The target is aklanonic acid methyl ester cyclase DnrD, from Actinomycetes.

Target sequence: MSTDNEIAVQRFYEALATGDTSLVDEALAPDWEAVPALRTGPGADGWKKSIEHLRGAFSGLTVTIADVVESGEMVAVRSVGRGIHVGELLGVEGTGREVEFRASDFHQVVDGRIVRTWHLEDYFGIATQIGLEFTRGA

Starting minibinder sequence: MLPMAEVYRLLMAMAPEFKEKSPEAYDEFKEYFNAIVQILEISKKELFSIINELRKKYGLKELKD

Computed backbone of the complex, before any changes:
């Protein structure tokens, strides 16, 4: 793995883990694209807003890079976030439950900056853990 | 347009029907769930239209708006 690619990817997750969103400006290219588009808007500002939301939603947030695979410009990451659900998440106010959220990202890195990230997350798993349940016409 | 909280509640209400059908149905439902919640703006009609494809595939009653 190239050192520049490794640094950019580390900064991407470190910004979430620590709340130091200045690392976002160092990790992302100016024209960075999230796929799918972030609900918080485009570019670095969008990711910064997403970080702020997630950190408000969780107490004791940790982010672990579980696996990293690099091939050429592509860096695939499997990550695991953990925290206590204390603020609004998925339209649900804090439940006090422990949550583990898993994500897979494919980052395209050019000249030491991430230019595009394909993000996949287990939203169903999150919803289950925070207690979004149904009641069969019980 | 459905609020995102409503999208999550509607979909979660369907999960047990798919789970009871088979592990395959449940796994495919999870894929639909994760794709649907990423749609920035979705109506109840559109939500039902998408999920009814899967419900029909596994012999579940189609939902009406």
């Amino acid at each position: 793995m190239s050192t520049d690619n490794e640094i950019a990817v580390q900064r991407f997750y470190e910004a979430l883990a620590t709340g130091d969103t200045s690392l976002v400006d160092e990790a992302l290219a100016p024209d960075w694209e999230a796929v799918p588009a972030l609900r918080t808007g485009p570019g670095a500002d969008g990711w910064k807003k997403s970080i702020e939301h997630l950190r408000g939603a969780f107490s004791g947030l940790t982010v672990t890079i579980a696996d990293v695979v690099e091939s050429g410009e592509m860096v695939a990451v499997r990550s695991v976030g953990r925290g206590i659900h204390v603020g609004e998440l998925l339209g649900v106010e804090g439940t006090g439950r422990e949550v583990e959220f898993r994500a897979s990202d494919f980052h395209q890195v050019v000249d030491g900056r991430i230019v595009r990230t394909w993000h996949l997350e287990d939203y169903f798993g999150i919803a289950t853990q925070i207690g979004l349940e149904f009641t069969r016409g019980a | 347009m459905l609020p995102m909280a409503e999208v999550y509640r509607l979909l979660m209400a369907m999960a047990p029907e798919f789970k009871e059908k088979s592990p395959e149905a449940y796994d495919e439902f999870k894929e639909y769930f994760n794709a649907i919640v990423q749609i920035l703006e979705i109506s109840k009609k559109e939500l039902f239209s998408i999920i009814n494809e899967l419900r029909k595939k596994y012999g579940l009653k189609e939902l009406k708006d």

All structures and binding effects described here are computed, not measured.

## Mutant 1: positions 12 and 29

The starting design is the first template, and it receives M to L at position 12, in helix 1, and F to M at position 29, in helix 2. Both original residues rest on target F124, and M12 also meets target A127 and L132. Predicted binding is impaired. No reliable pose emerges, so a poorer fit to this nonpolar patch is only a possibility, and neither substitution can be singled out.

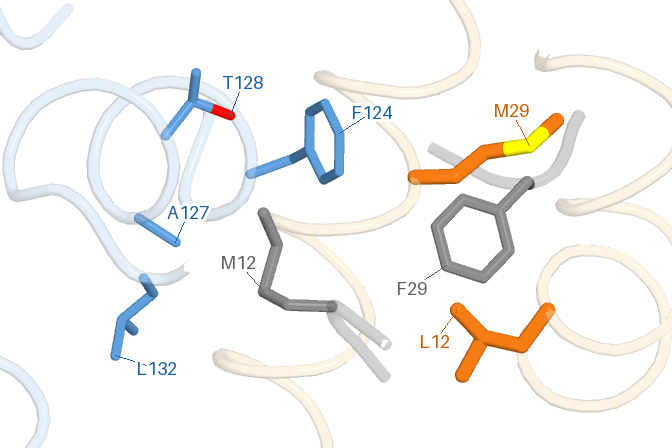
M to L at position 12 and F to M at position 29, overlaid on the template's pose, with old side chains gray, new ones orange and target F124, A127, T128 and L132 blue. The close-ups each come from a single predicted structure, whose polar contacts are dashed; the discussion ignores those that don't recur across predictions.

## Mutant 2: positions 34 and 39

N to E at position 34, in helix 2, accompanies I to Q at position 39, in the following loop. N34 touches target D122 and hydrogen-bonds to the backbone of Y123 and F124, while the I39 backbone bonds to target R39. Modelled engagement wanes, and the binder's placement is uncertain. Glutamate may be unwelcome beside the target's acidic D122, although the two effects are not separated.

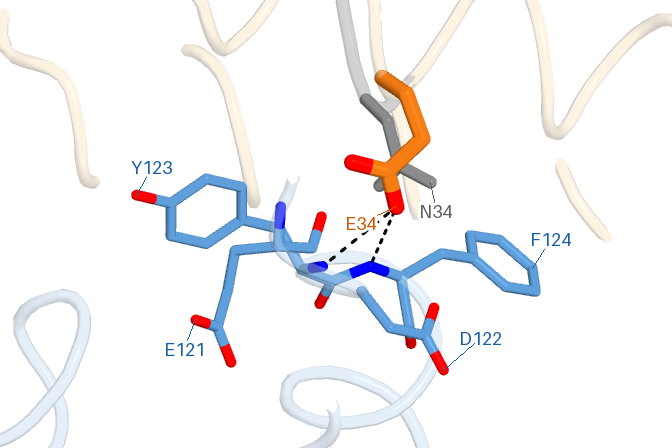
N to E at position 34, with target E121, D122, Y123 and F124.

## Mutant 3: positions 16 and 33

Here P to Y at position 16 and F to K at position 33 are examined. P16, in helix 1, contacts target F134, and F33, in helix 2, lies against target Y123 and F124. Computed binding is diminished. The new contacts cannot be assigned, but a charged lysine is plausibly a poor replacement within an aromatic cluster.

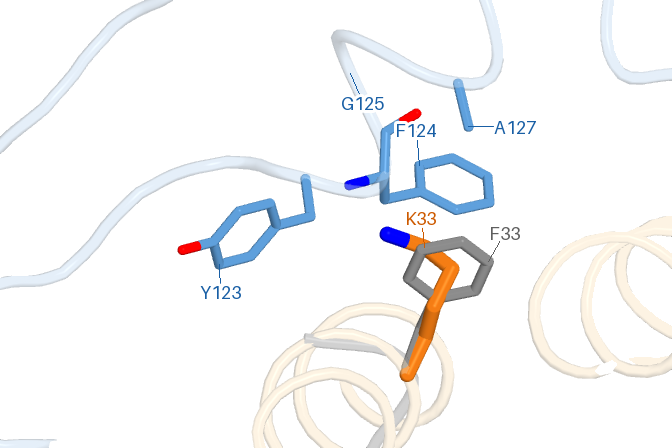
F to K at position 33, overlaid on the template's pose, with target Y123, F124 and A127.

## Mutant 4: position 20

E to K at position 20 reverses the charge of a helix 1 residue with no consistent target contact. Modelled with the target, the mutant seems about equal as a binder, though its pose is unreliable. The glutamate apparently contributes little in this template, and the substitution is not kept.

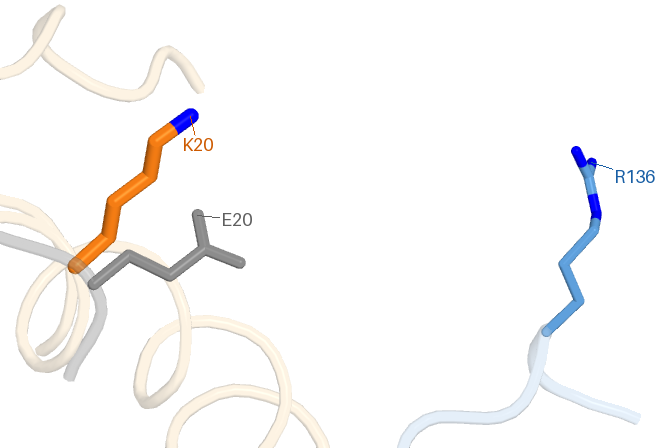
E to K at position 20, with target R136.

## Mutant 5: positions 13 and 38

A to I at position 13, in helix 1, is paired with Q to L at position 38, at the end of helix 2. A13 grazes target F134, and Q38 lies against target P36 and Y123. The mutant shows reduced predicted binding. Without a dependable pose, added bulk at one site cannot be distinguished from a lost amide at the other.

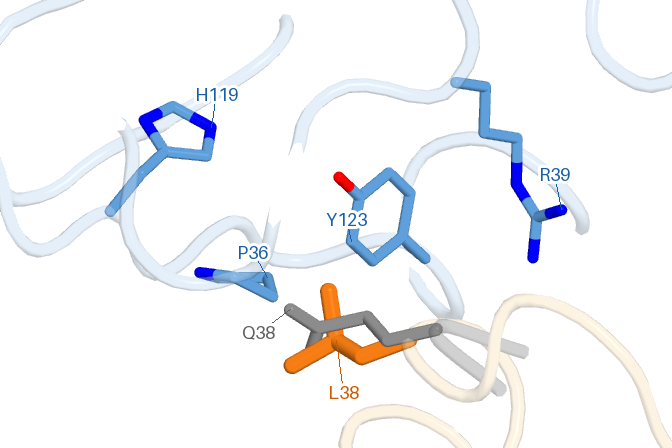
Q to L at position 38, with target P36, R39, H119 and Y123.

## Mutant 6: position 38

Q to F at position 38 alone replaces the glutamine beside target P36 and Y123. Binding is predicted to be impaired. The geometry is unresolved, but the result suggests that this site prefers a slender polar side chain, even though proline and tyrosine often make good partners for an aromatic ring.

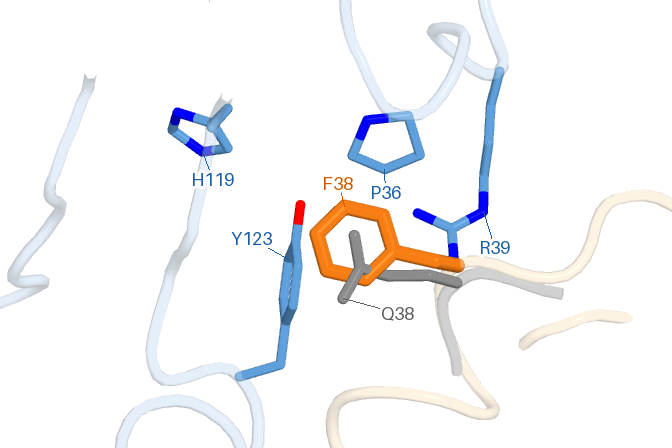
Q to F at position 38, with target P36, R39, H119 and Y123.

## Mutant 7: positions 4 and 8

Helix 1 receives M to E at position 4 and Y to L at position 8. M4 leans on target R39, and Y8 on target L90 and L132. Modelled engagement intensifies greatly, and this mutant becomes the template.

E4 forms a salt bridge with target R39 and touches L90, while L8 keeps both leucine contacts. Binder A5 gains a backbone hydrogen bond to target L90, and binder F33 reaches target A127. Charge pairing and a snugger aliphatic fit may both contribute, despite the like charge of target E88 near E4.

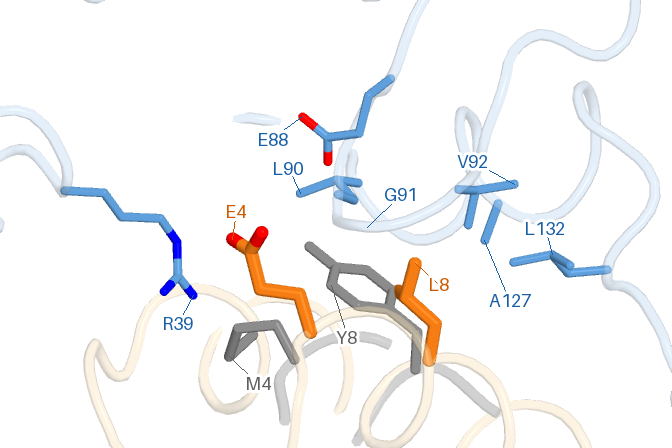
M to E at position 4 and Y to L at position 8, with target R39, E88, L90 and L132.

## Mutant 8: positions 12 and 40

Next come M to Q at position 12 and L to P at position 40. In this template M12 touches target F124, A127, L132 and E133, and the loop residue L40 meets target R39 through packing and a backbone hydrogen bond. Computed binding is enhanced, and both substitutions are carried forward.

Q12 hydrogen-bonds to the backbone of target E133 and contacts F134. P40 keeps the hold on target R39 and adds A37. Binder P16 shifts from target F134 to T135 and R136, binder E20 forms a salt bridge with R136, and binder A5 releases target L90 and G91. The gain may reflect a better grip on the target's C-terminal loop, a binder loop stiffened by proline, or both.

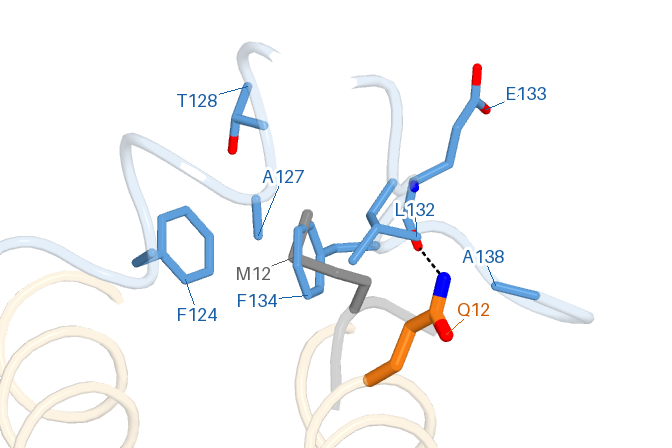
M to Q at position 12, with target F124, A127, L132, E133 and F134.

## Mutant 9: positions 12 and 33

Q to I at position 12 is combined with F to H at position 33. Q12 bonds to the backbone of target E133, and F33 sits among target Y123, F124 and F134. In the model, the mutant seems a far weaker binder and has no well-defined pose. Isoleucine cannot form a side-chain hydrogen bond, and histidine is smaller and more polar than phenylalanine, so either could be responsible.

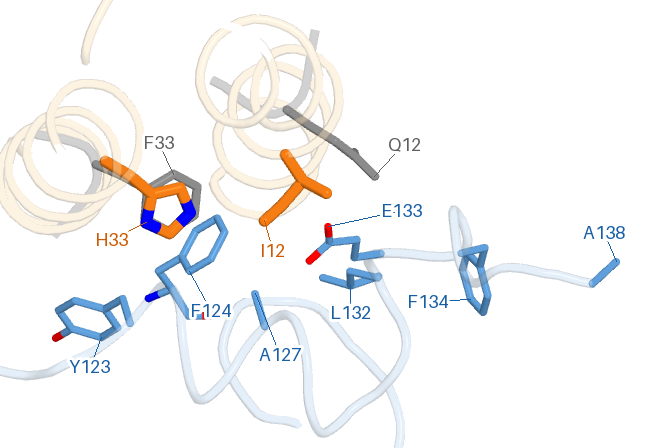
Q to I at position 12 and F to H at position 33, with target Y123, F124, E133 and F134.

## Mutant 10: positions 17 and 38

E to D at position 17, in helix 1, joins Q to Y at position 38. E17 only brushes target R136. Q38 now nestles against target P36, H119, L120 and Y123, hydrogen-bonding to the backbone of H119 and E121. The mutant shows sharply reduced predicted binding.

D17 forms a salt bridge with target R136, but Y38 lacks the bond to target H119, and binder P40 loses target A37 and R39. The bulky ring may dislodge the adjacent binder loop, although this pair alone cannot establish that.

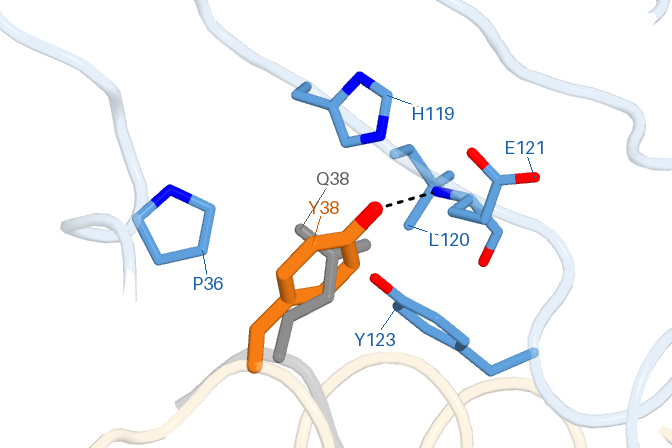
Q to Y at position 38, with target P36, H119, L120, E121 and Y123.

## Mutant 11: position 31

E to I at position 31 alters a helix 2 residue that has no lasting contact with the target. Predicted binding is impaired. Isoleucine makes no such contact either, so the interface does not explain the loss.

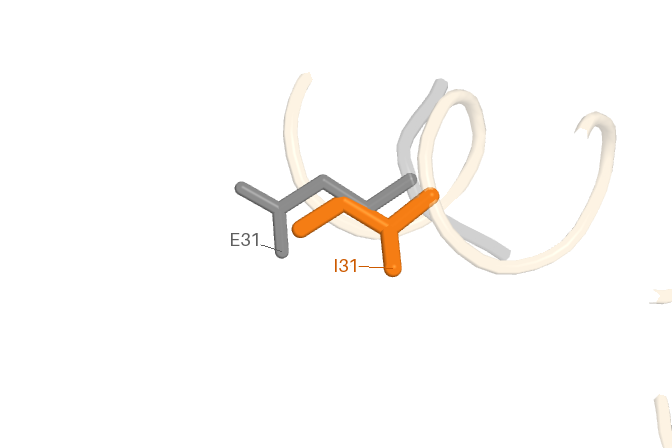
E to I at position 31, with no target residue near enough to draw.

## Mutant 12: position 38

Q to T at position 38 shortens the side chain that bonds to the backbone of target H119 and E121. Modelled engagement wanes steeply. T38 still touches target P36 and Y123 but makes neither bond, and binder P40 loses its hydrogen bond to target R39. Given the leucine, phenylalanine and tyrosine mutants, the site appears to need both the reach and the amide of glutamine.

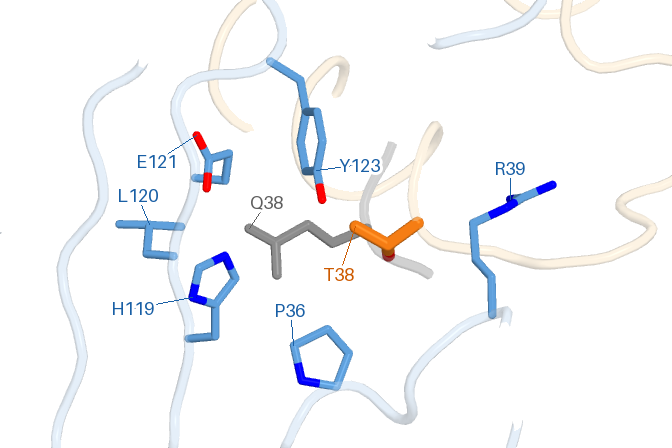
Q to T at position 38, with target P36, H119, E121 and Y123.

## Mutant 13: position 12

Here Q to N at position 12 removes one methylene from the residue that touches target F134 and bonds to the E133 backbone. Computed binding is greatly diminished. No trustworthy pose is available, but because the amide is retained, insufficient reach is the likely cause.

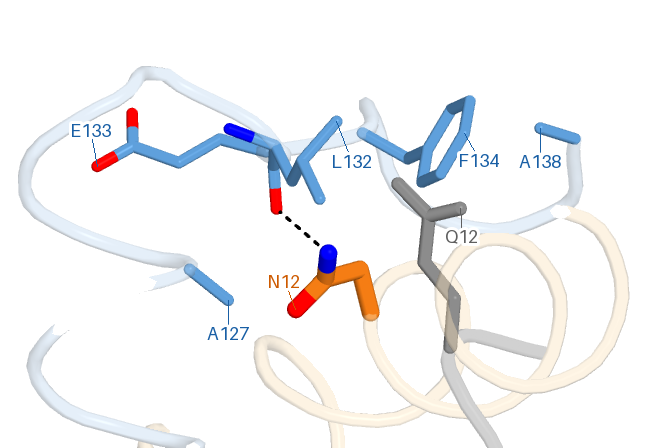
Q to N at position 12, with target L132, E133 and F134.

## Mutant 14: position 17

E to D at position 17 is now made alone, shortening the glutamate that skims target R136. Modelled in the complex, the mutant seems a stronger binder, and it becomes the template.

D17 forms a salt bridge with target R136, while binder Q12 loses its packing against target E133 but keeps the hydrogen bond. The shorter side chain probably presents its carboxylate better. The result also points to tyrosine as the liability in mutant 10.

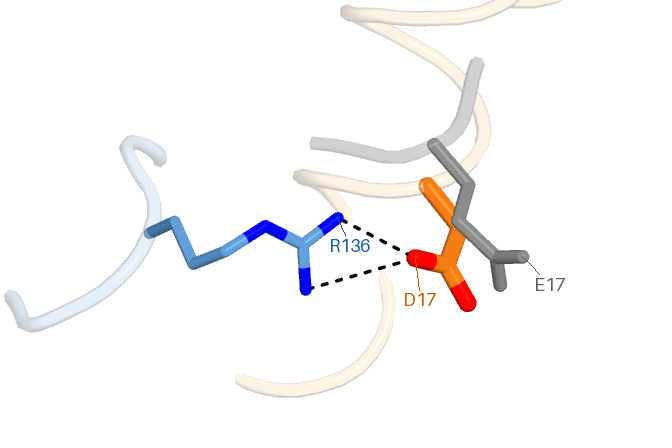
E to D at position 17, with target R136.

## Mutant 15: positions 20 and 37

E to N at position 20 comes with V to I at position 37, in helix 2. E20 pairs with target R136, while V37 touches target Y123 and bonds through its backbone to target R39. The mutant shows reduced predicted binding.

N20 has no stable partner, whereas I37 keeps the valine's contacts and adds target L90. The lost salt bridge, which had not formed in the template of mutant 4, is a plausible cause, though crowding by isoleucine is not excluded.

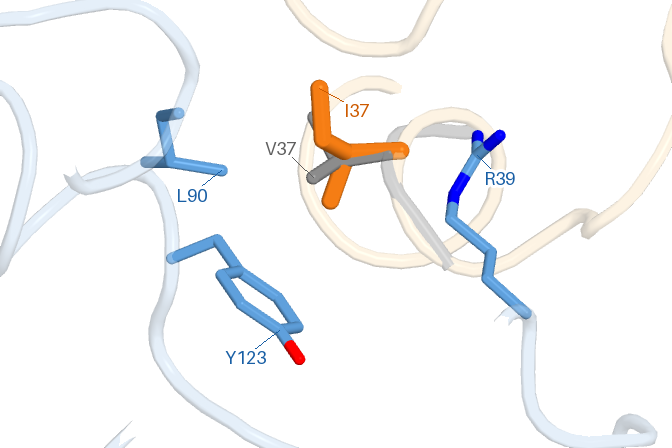
V to I at position 37, with target R39, L90 and Y123.

## Mutant 16: position 34

N to I at position 34 replaces the amide that lies against target D122 and bonds to the backbone of Y123 and F124. Binding is predicted to be severely impaired, and the binder cannot be placed with confidence. Together with the earlier glutamate mutant, this suggests that the site favors a compact, neutral hydrogen-bonding group.

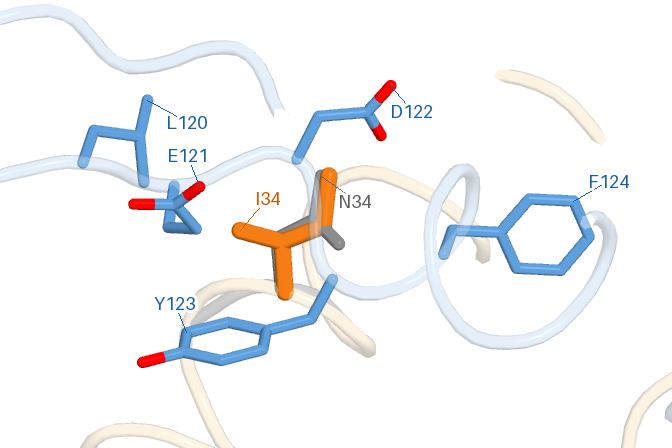
N to I at position 34, overlaid on the template's pose, with target D122, Y123 and F124.

## The resulting design

The best design is mutant 14, predicted to bind far better than the start and with a confidently modelled interface. It carries M to E at position 4, Y to L at position 8, M to Q at position 12, E to D at position 17 and L to P at position 40.

Final sequence: MLPEAEVLRLLQAMAPDFKEKSPEAYDEFKEYFNAIVQIPEISKKELFSIINELRKKYGLKELKD

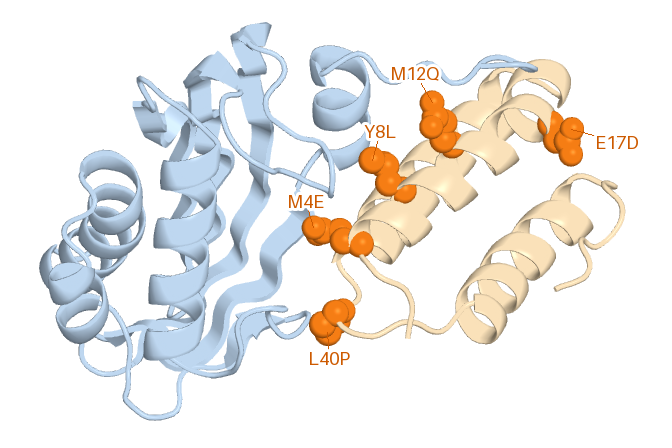
The whole final complex, with the target pale blue, the binder pale orange and side chains that differ from the start as orange spheres.

The predictions favor a nonpolar core, with binder F33 among target Y123, F124 and F134, and binder L8 against target L90 and L132. Around it they favor amides that reach the target's backbone: Q12 to E133, N34 to Y123 and F124, and Q38 to H119 and E121. Acidic binder residues suit the target's arginines, with E4 facing R39, and D17 and E20 facing R136. The binder backbone at positions 37, 39 and 40 also holds target R39. The individual contributions of E4, L8 and P40 remain uncertain, since each enters as part of a pair.

The predictions disfavor shortening either glutamine, replacing the interface amides with hydrophobic or aromatic groups, and placing isoleucine at position 31. On the weaker evidence of paired substitutions, they also argue against a polar or charged residue at position 33, and against neutralizing position 20 once it pairs with target R136.